# Fitting a minibinder to a phage nucleotide-binding protein

How does one small protein fit a surface that is greasy in one place and charged in the next? The site on this Leuconostoc phage nucleotide-binding protein offers a methionine and a tyrosine among polar neighbors, then an arginine right beside an aspartate. A binder has to cover the first patch while finding partners for opposite charges in the second.

Target sequence: MKKREKGVKTPFRVLIYGKQGDGKTSVTRFAPGPVALLTLDNTDKVLDNVDKDGIVERFYIEDYSKILAEINEFIEYVANSEFKTVVFDNLSALEKVWFVNAADEGKNHGINSMQDYGKYSNQLIKMLTYIDSRLKDKNVIYTAWQRNGEIWLESGQKITPFQPDLRDSVNNYFMGTVHAVTHIKYDQEKKERYWTLTNSANEYAKNQIDGRKRADFDKLFDWEA

Starting binder sequence: SIKLKLNKKEKKELLKLSKEFEKNGDQNIPEFVKEAAKIIKKLTKNKKIKKLSVDEVEDLIAEIAIENDIETIEEFIEFLEKELKK

Predicted complex (target, then binder):
């Protein structure tokens, strides 16, 4: 263990979620650079148009059957680099690939075993813990798709807030460990995208970095002192 | 910190579900585990487990499966039958 130095700000940890095509990948160009992005779903093509100067360096998975090993390879590479911000784009895709790989390796002819659900949670939390320790001097951004949750209130009423499209054990880990969970939204009146940073009955969100409740699309990472 | 311990009613209902899947030749493990988790949430008297989502209860069922080397519905039936004879 080590004592934290007084007056030194720690790098941020942020989980970004929203619909496909809402800007989760493209917003990473506004993060403190140099930025390294590992695409887990091959949706980084949007950066061809909005990051023509190549501010975001892009990395991809060659063999999805070895996705965790390649993620570890990427972690080691960027840990020894000058990158200031590291992006894992998209954990919802990782979850799907992991279960497909487990089913293919199992005894049930492409069907997951009962054990896979526990194995996934253990391996993912181990990976996230490794990222936190190995990249402790770098900003980290995770992205995910969105889904509707189901929460049963004391009244018996059900609400369906937006939340990251991840298994709930993983969502609970993130809500307890990252500094911000941010949801991209579209303002129909202004015809602009924006970020929600405040948890509500309508959506999961969290901001332990500053006092903002909303942010303009390109100002997400402009954290206030 | 949360460990799933099945009560007798839960074991009986899960055995019923398991046999229904086996009888129909249904090897849809994701659907089976989801339905099993719903049964546990409905029947459990453990307030901590009651508050968990279906996904989180699925993970707890998977922990039972790991601890007892259960991979298939047939193996889960065998496990439940042994537990109910105790």
């Amino acid at each position: 263990m080590k004592k934290r130095e007084k007056g030194v700000k720690t790098p941020f940890r942020v989980l970004i979620y929203g619909k496909q095509g809402d800007g989760k990948t493209s917003v990473t160009r506004f993060a403190p650079g140099p930025v390294a992005l590992l695409t887990l779903d091959n949706t980084d093509k949007v950066l061809d148009n909005v990051d023509k100067d190549g501010i975001v360096e892009r990395f991809y998975i060659e063999d999805y059957s070895k996705i965790l090993a390649e993620i570890n390879e990427f972690i080691e590479y960027v840990a020894n680099s000058e990158f200031k911000t590291v992006v894992f784009d998209n954990l919802s895709a990782l979850e799907k690939v992991w279960f497909v790989n487990a089913a293919d390796e199992g005894k049930n002819h492409g069907i997951n075993s009962m054990q896979d659900y526990g194995k996934y949670s253990n391996q993912l939390i181990k990976m996230l813990t490794y990222i936190d320790s190995r990249l402790k001097d770098k900003n980290v951004i995770y992205t995910a798709w969105q889904r509707n949750g189901e929460i049963w209130l004391e009244s018996g009423q059900k609400i369906t807030p937006f939340q990251p499209d991840l298994r709930d054990s993983v969502n609970n880990y993130f809500m307890g460990t990252v500094h911000a969970v941010t949801h991209i939204k579209y303002d129909q009146e202004k015809k602009e995208r924006y970020w929600t940073l405040t948890n509500s009955a309508n959506e999961y969100a969290k901001n332990q970095i500053d006092g903002r409740k909303r942010a303009d699309f390109d100002k997400l990472f402009d954290w206030e002192a | 910190s949360i460990k799933l311990k099945l009560n007798k009613k839960e074991k009986k209902e899960l055995l019923k579900l398991s046999k229904e899947f086996e009888k129909n030749g249904d090897q849809n493990i994701p659907e089976f585990v989801k339905e099993a988790a719903k049964i546990i949430k409905k029947l459990t008297k453990n307030k901590k487990i009651k508050k968990l989502s279906v996904d989180e209860v699925e993970d707890l069922i998977a922990e039972i499966a790991i601890e007892n080397d259960i991979e298939t519905i047939e193996e889960f039936i065998e496990f439940l039958e042994k537990e109910l004879k105790k």

All structures and binding effects here are computed, not measured. Each step makes substitutions in the baseline, the best design so far. The binder has 86 residues, and every residue mentioned with a number above 100 belongs to the target.

## The face of binder helix 4

Step 1 combines D59Y and A62Q. D59 hydrogen-bonds to the target's S121 and S169 and forms a salt bridge with R167, while A62 rests against Q115 and Y117. Relative to the baseline, the pair weakens the predicted association. The binder can no longer be placed reliably on the target. Lost charge and added bulk are both plausible causes.

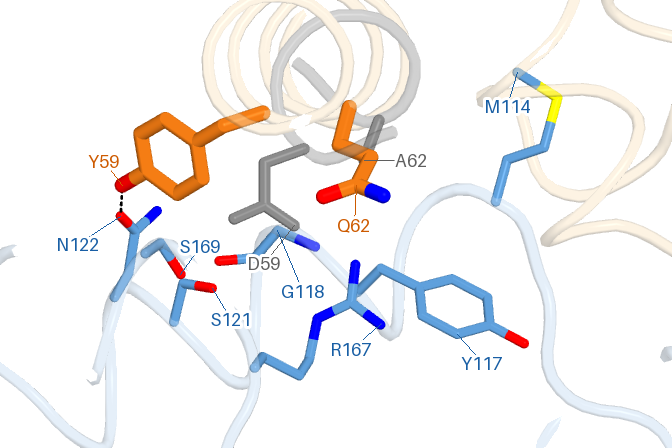
D59Y and A62Q near M114, Y117, S121, R167 and S169, with old side chains gray, new ones orange and target residues blue. In every panel, a dashed line is a polar contact in that particular model; some don't hold up in repeat predictions, and the text doesn't count them.

Step 2 makes A62G alone, removing the methyl group that meets Q115 and Y117. Here the call is that predicted binding is sharply up, and G62 joins the baseline. The glycine only grazes M114, Q115, Y117 and G118. Elsewhere, I66 gains contact with K119, and D55 loses a salt bridge to R147. Glycine usually costs a helix some stability, but here it probably lets helix 4 settle closer to the target.

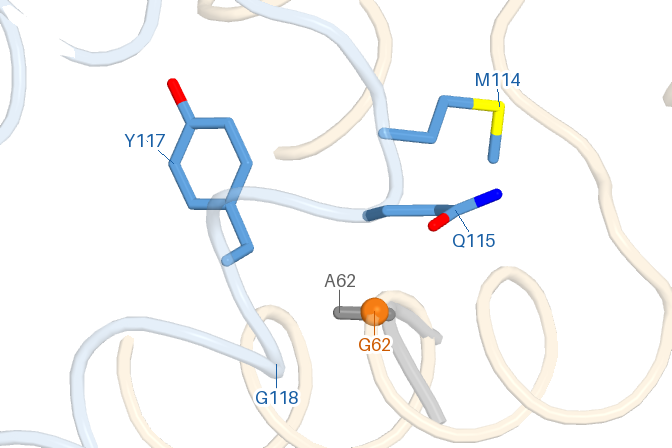
A62G beside the target's M114, Q115, Y117 and G118.

Step 3 brings Q27F, G62A and I66A. Q27 brushes the target's I111, G62 skims the stretch from M114 to G118, and I66 lies against Q115, G118 and K119. After these substitutions, the binder is expected to show a large loss in affinity, and no dependable complex emerges. Restoring the methyl at 62 undoes the previous step and likely contributes, though the other two changes may add to the cost.

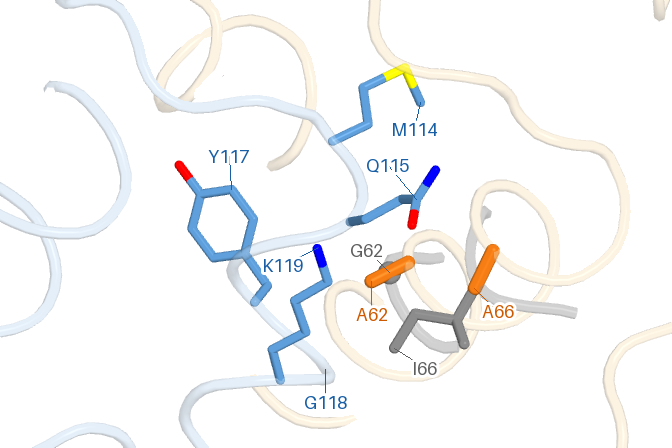
G62A and I66A with the target's M114, Q115, Y117, G118 and K119.

Step 4 tries V33Y, I66S and D69L. V33 touches the target's Y117, I66 covers Q115, G118 and K119, and D69 just reaches Q115. The trio lowers predicted affinity far below the baseline. Y33 contacts M114 and Y117 and hydrogen-bonds to the M114 backbone, while L69 stays peripheral. S66 hardly reaches isoleucine's former partners, and A65 loses its contact with Q115. Thinner packing here may outweigh what the tyrosine adds.

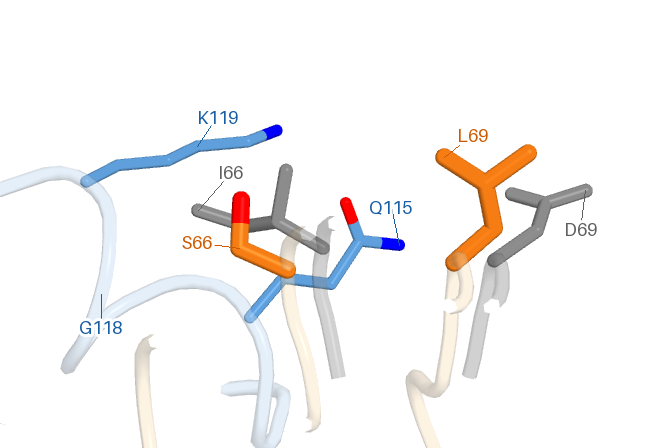
I66S and D69L near the target's Q115, G118 and K119.

Step 5 pairs E58D with I66M. E58 forms a salt bridge with the target's R167, and I66 again starts against Q115, G118 and K119. In the model, the association becomes much weaker. Yet D58 keeps the bridge, M66 keeps all three neighbors, and D69 gains a hydrogen bond to Q115. The contacts do not explain this loss.

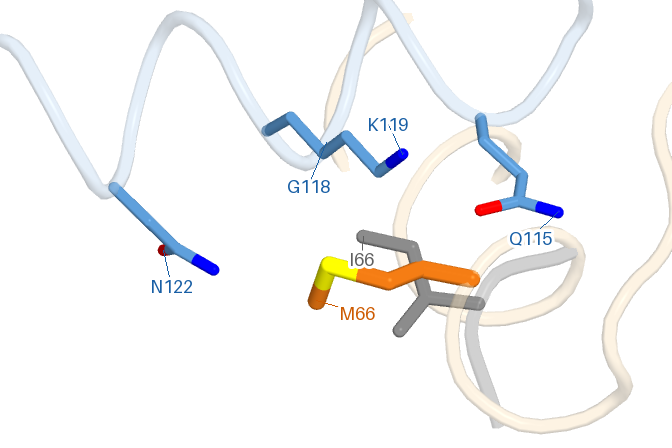
I66M among the target's Q115, G118, K119 and N122.

Step 6 introduces E56H, A65I and I66Y. E56 lies against the target's D168 and S169 and hydrogen-bonds to N172. A65 meets M114 and Q115, next to I66's patch. The computed verdict is that binding is far down, with no trustworthy placement of the binder. Larger side chains at 65 and 66 could hold the helices apart, but the change at 56 cannot be separated from them.

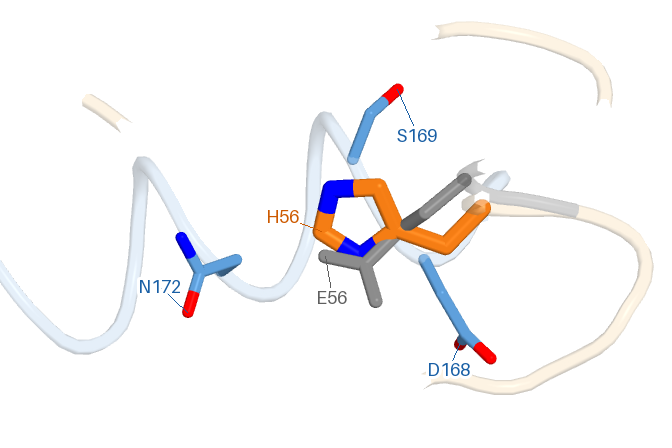
E56H beside the target's D168, S169 and N172.

## The polar patch and its neighbors

Step 7 makes P30K and D55S. P30 lightly touches the target's Y117. D55 contacts R167 and hydrogen-bonds to it through the backbone, but also sits close to the like-charged D168. With these substitutions, the binder shows a predicted gain in affinity, and both enter the baseline. S55 keeps the backbone bond, adds another hydrogen bond to R167 and still touches D168, while K30 remains marginal. Relief of charge repulsion is an appealing explanation, although replacing a proline in helix 2 could also help.

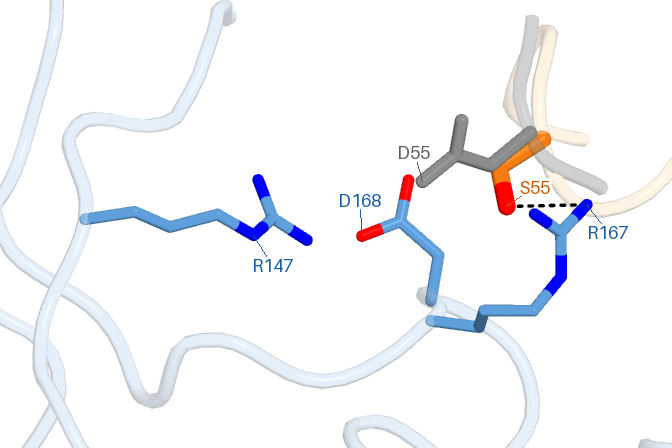
D55S near the target's R147, R167 and D168.

Step 8 is E63P, at a residue that only skims the target's G118 and N122. Against the new baseline, it lowers modelled affinity steeply. P63 still grazes G118, and S53 loses its packing against D168. Proline lacks the amide hydrogen that a helix needs, so it probably distorts helix 4, which carries much of the interface.

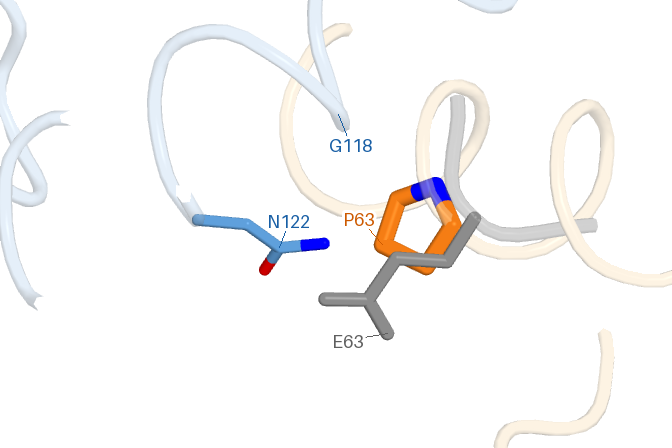
E63P next to the target's G118 and N122.

Step 9 combines D59L, I66R and D69F. D59 links the target's S121, S169 and R167, I66 covers Q115, G118 and K119, and D69 sits at the fringe of Q115. Together they greatly weaken the predicted association, leaving the binding arrangement unresolved. Leucine cannot make aspartate's polar bonds, and arginine would bring positive charge near K119. Either could be costly.

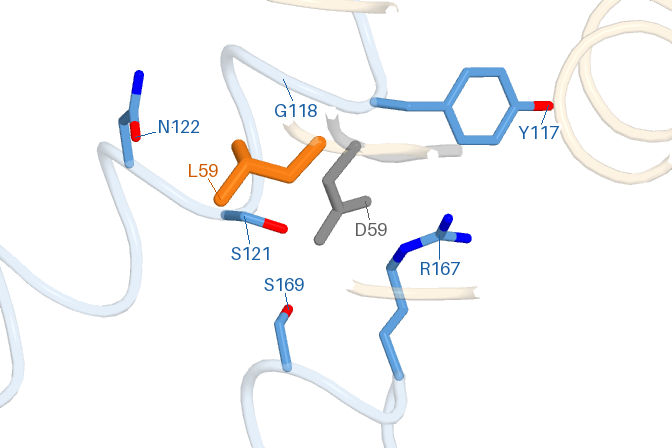
D59L with the target's Y117, S121, R167 and S169.

Step 10 applies I29T, D59E and I77H. I29 rests on the target's N112, D59 holds its three polar partners, and I77 has no lasting contact with the target. The prediction is that binding is up, and all three are carried forward. T29 hydrogen-bonds to the N112 backbone and touches N112 and M114. E59 keeps aspartate's bonds and also lies along R167, while H77 stays off the interface. Elsewhere, K30 settles against Y117, V33 reaches M114, and S55 hydrogen-bonds to D168. The new hydroxyl and the longer acid both look useful, but neither is tested alone.

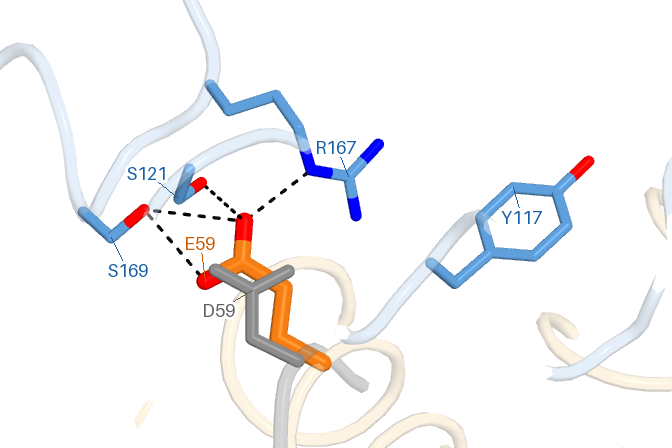
D59E among the target's Y117, S121, R167 and S169.

## Around the target's M114 and Q115

Step 11 shortens three side chains with E58D, I66V and I70V. E58 pairs with the target's R167, I66 covers Q115, G118 and K119, and the I70 backbone hydrogen-bonds to Q115. A large loss in affinity is expected, and the model finds no convincing fit. Even conservative trims may add up. E58D and a replacement at 66 also appear together in step 5, so their effects remain entangled.

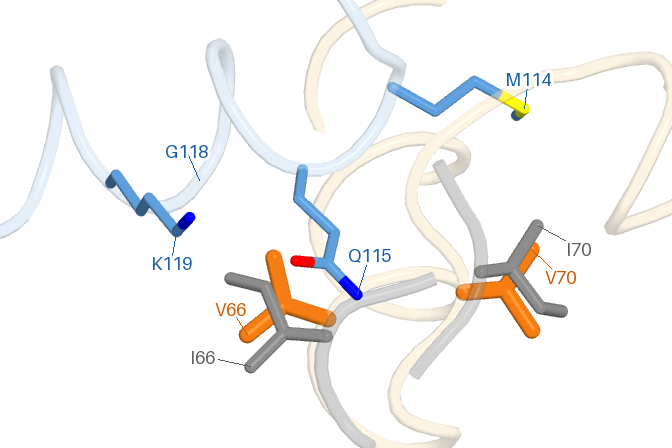
I66V and I70V near the target's M114, Q115, G118 and K119.

Step 12 is V33I, where valine touches the target's M114 and Y117. It keeps predicted affinity at about the baseline, and valine stays. I33 retains Y117 but loses M114, so the extra carbon seems to be tolerated without adding useful packing.

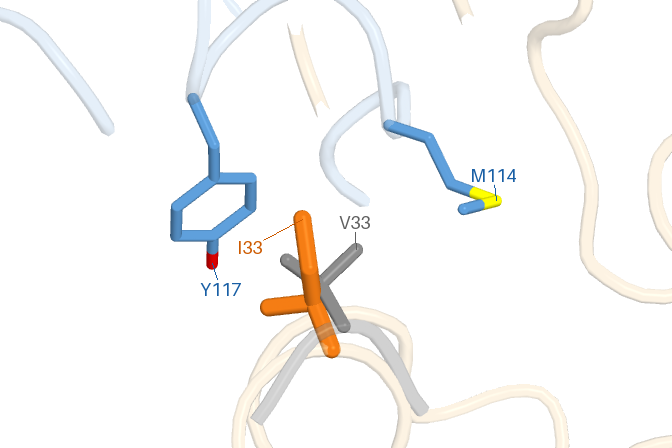
V33I beside the target's M114 and Y117.

Step 13 joins V33F with E71K. V33 contacts the target's M114 and Y117, while E71 lies against K107 and S113 and shares a backbone-to-backbone hydrogen bond with M114. Relative to the baseline, the pair weakens the computed association. F33 keeps both neighbors, but T29 loses M114 and K30 loses Y117. K71 retains only the backbone bond. The ring may nudge helix 2 aside, and the new lysine may be repelled by K107.

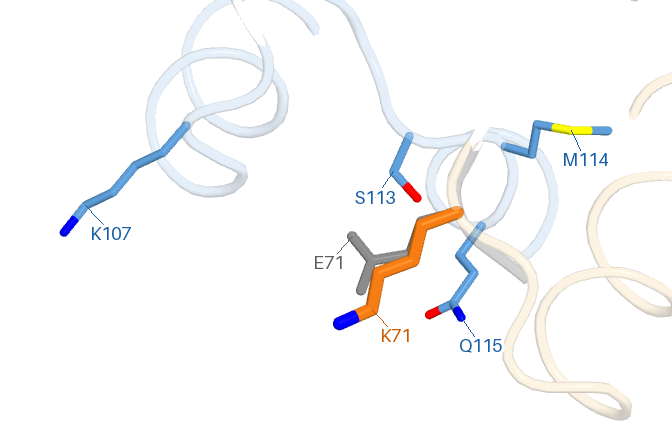
E71K with the target's K107, S113, M114 and Q115.

## From helix 4 into helix 5

Step 14 makes E59Q, D69N and F76I. E59 bonds to the target's S121, S169 and R167, D69 brushes Q115, and F76 rests on M114. The call this time is that predicted binding is down. Q59 keeps both serine hydrogen bonds but loses the salt bridge, while N69 and I76 keep their predecessors' partners. S55 also loses its backbone bond to R167, and T29 its packing on N112. A looser hold on the arginine is a likely contributor.

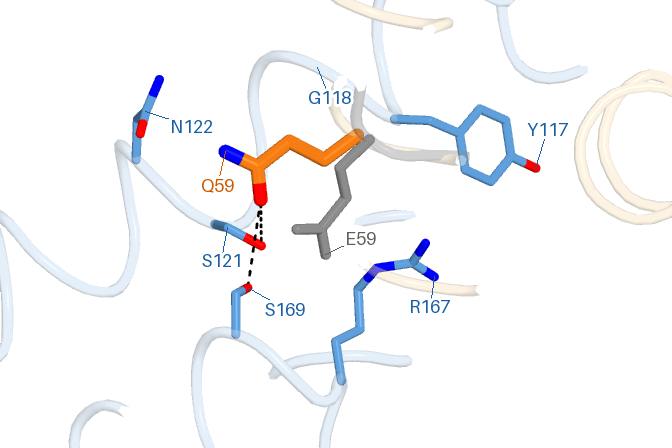
E59Q near the target's Y117, G118, S121, R167 and S169.

Step 15 puts E59Q with T72Y and I73W. E59 starts with the same polar network, T72 grazes the target's N108 and M114, and I73 just reaches M114. After these substitutions, modelled affinity falls far below the baseline. Q59 again lacks the salt bridge. Y72 contacts N108 and S113 and hydrogen-bonds to the N108 backbone, but W73 remains marginal. T29 loses its bond to N112, and E71 loses S113. The drop exceeds that of step 14, suggesting that the two large rings carry a cost of their own.

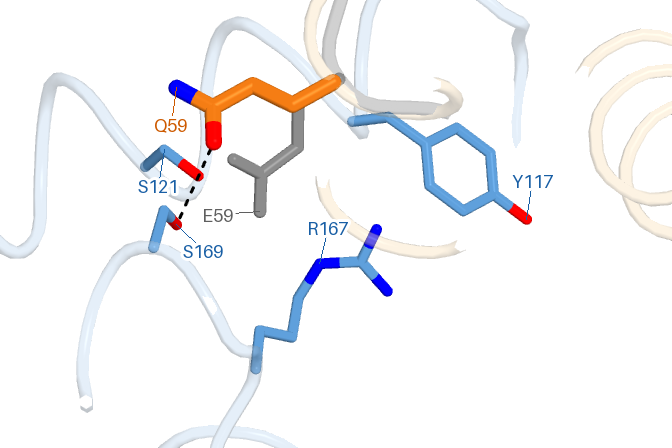
E59Q with the target's Y117, S121, R167 and S169.

## What this target wants

The best design is the one from step 10, carrying I29T, P30K, D55S, D59E, A62G and I77H. Its modelled interface is confident, and it is predicted to bind far better than the start.

Final binder sequence: SIKLKLNKKEKKELLKLSKEFEKNGDQNTKEFVKEAAKIIKKLTKNKKIKKLSVSEVEELIGEIAIENDIETIEEFHEFLEKELKK

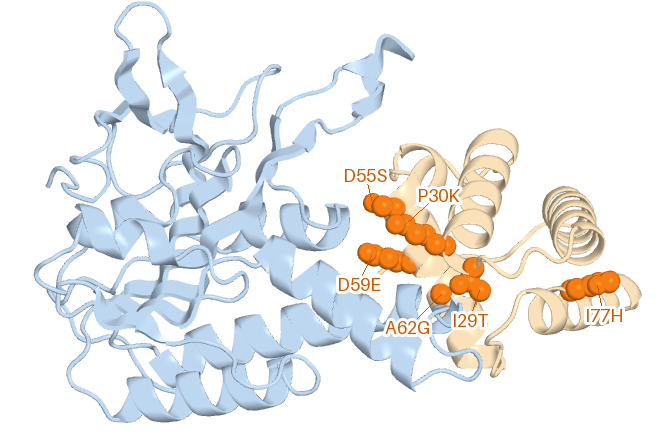
The whole final complex, with the target pale blue, the binder pale orange and side chains that differ from the start shown as orange spheres.

The predictions favor a close approach by helix 4. Glycine at binder position 62, facing the target's M114 to G118, is the one gain traced to a single substitution. Beside it, the favored designs keep A65 small and I66 intact. Every design replacing I66 fares much worse, though each carries other changes too.

At the polar patch, the predictions favor acids at 58 and 59 for the target's R167, with glutamate at both in the best design and E59 also bonding to S121 and S169. Neutral serines at 53 and 55 partner D168, and E56 reaches N172.

Around the target's M114 and Y117, the preferred design uses F32, F76 and a modest branched side chain at 33. T29 and the backbones of I70 and E71 supply hydrogen bonds, while E71 and E75 face K107. The predictions argue against proline within helix 4 and, less directly, against losing the charge at 59, placing an acid at 55 or a lysine at 71, and crowding the interface with new aromatic rings.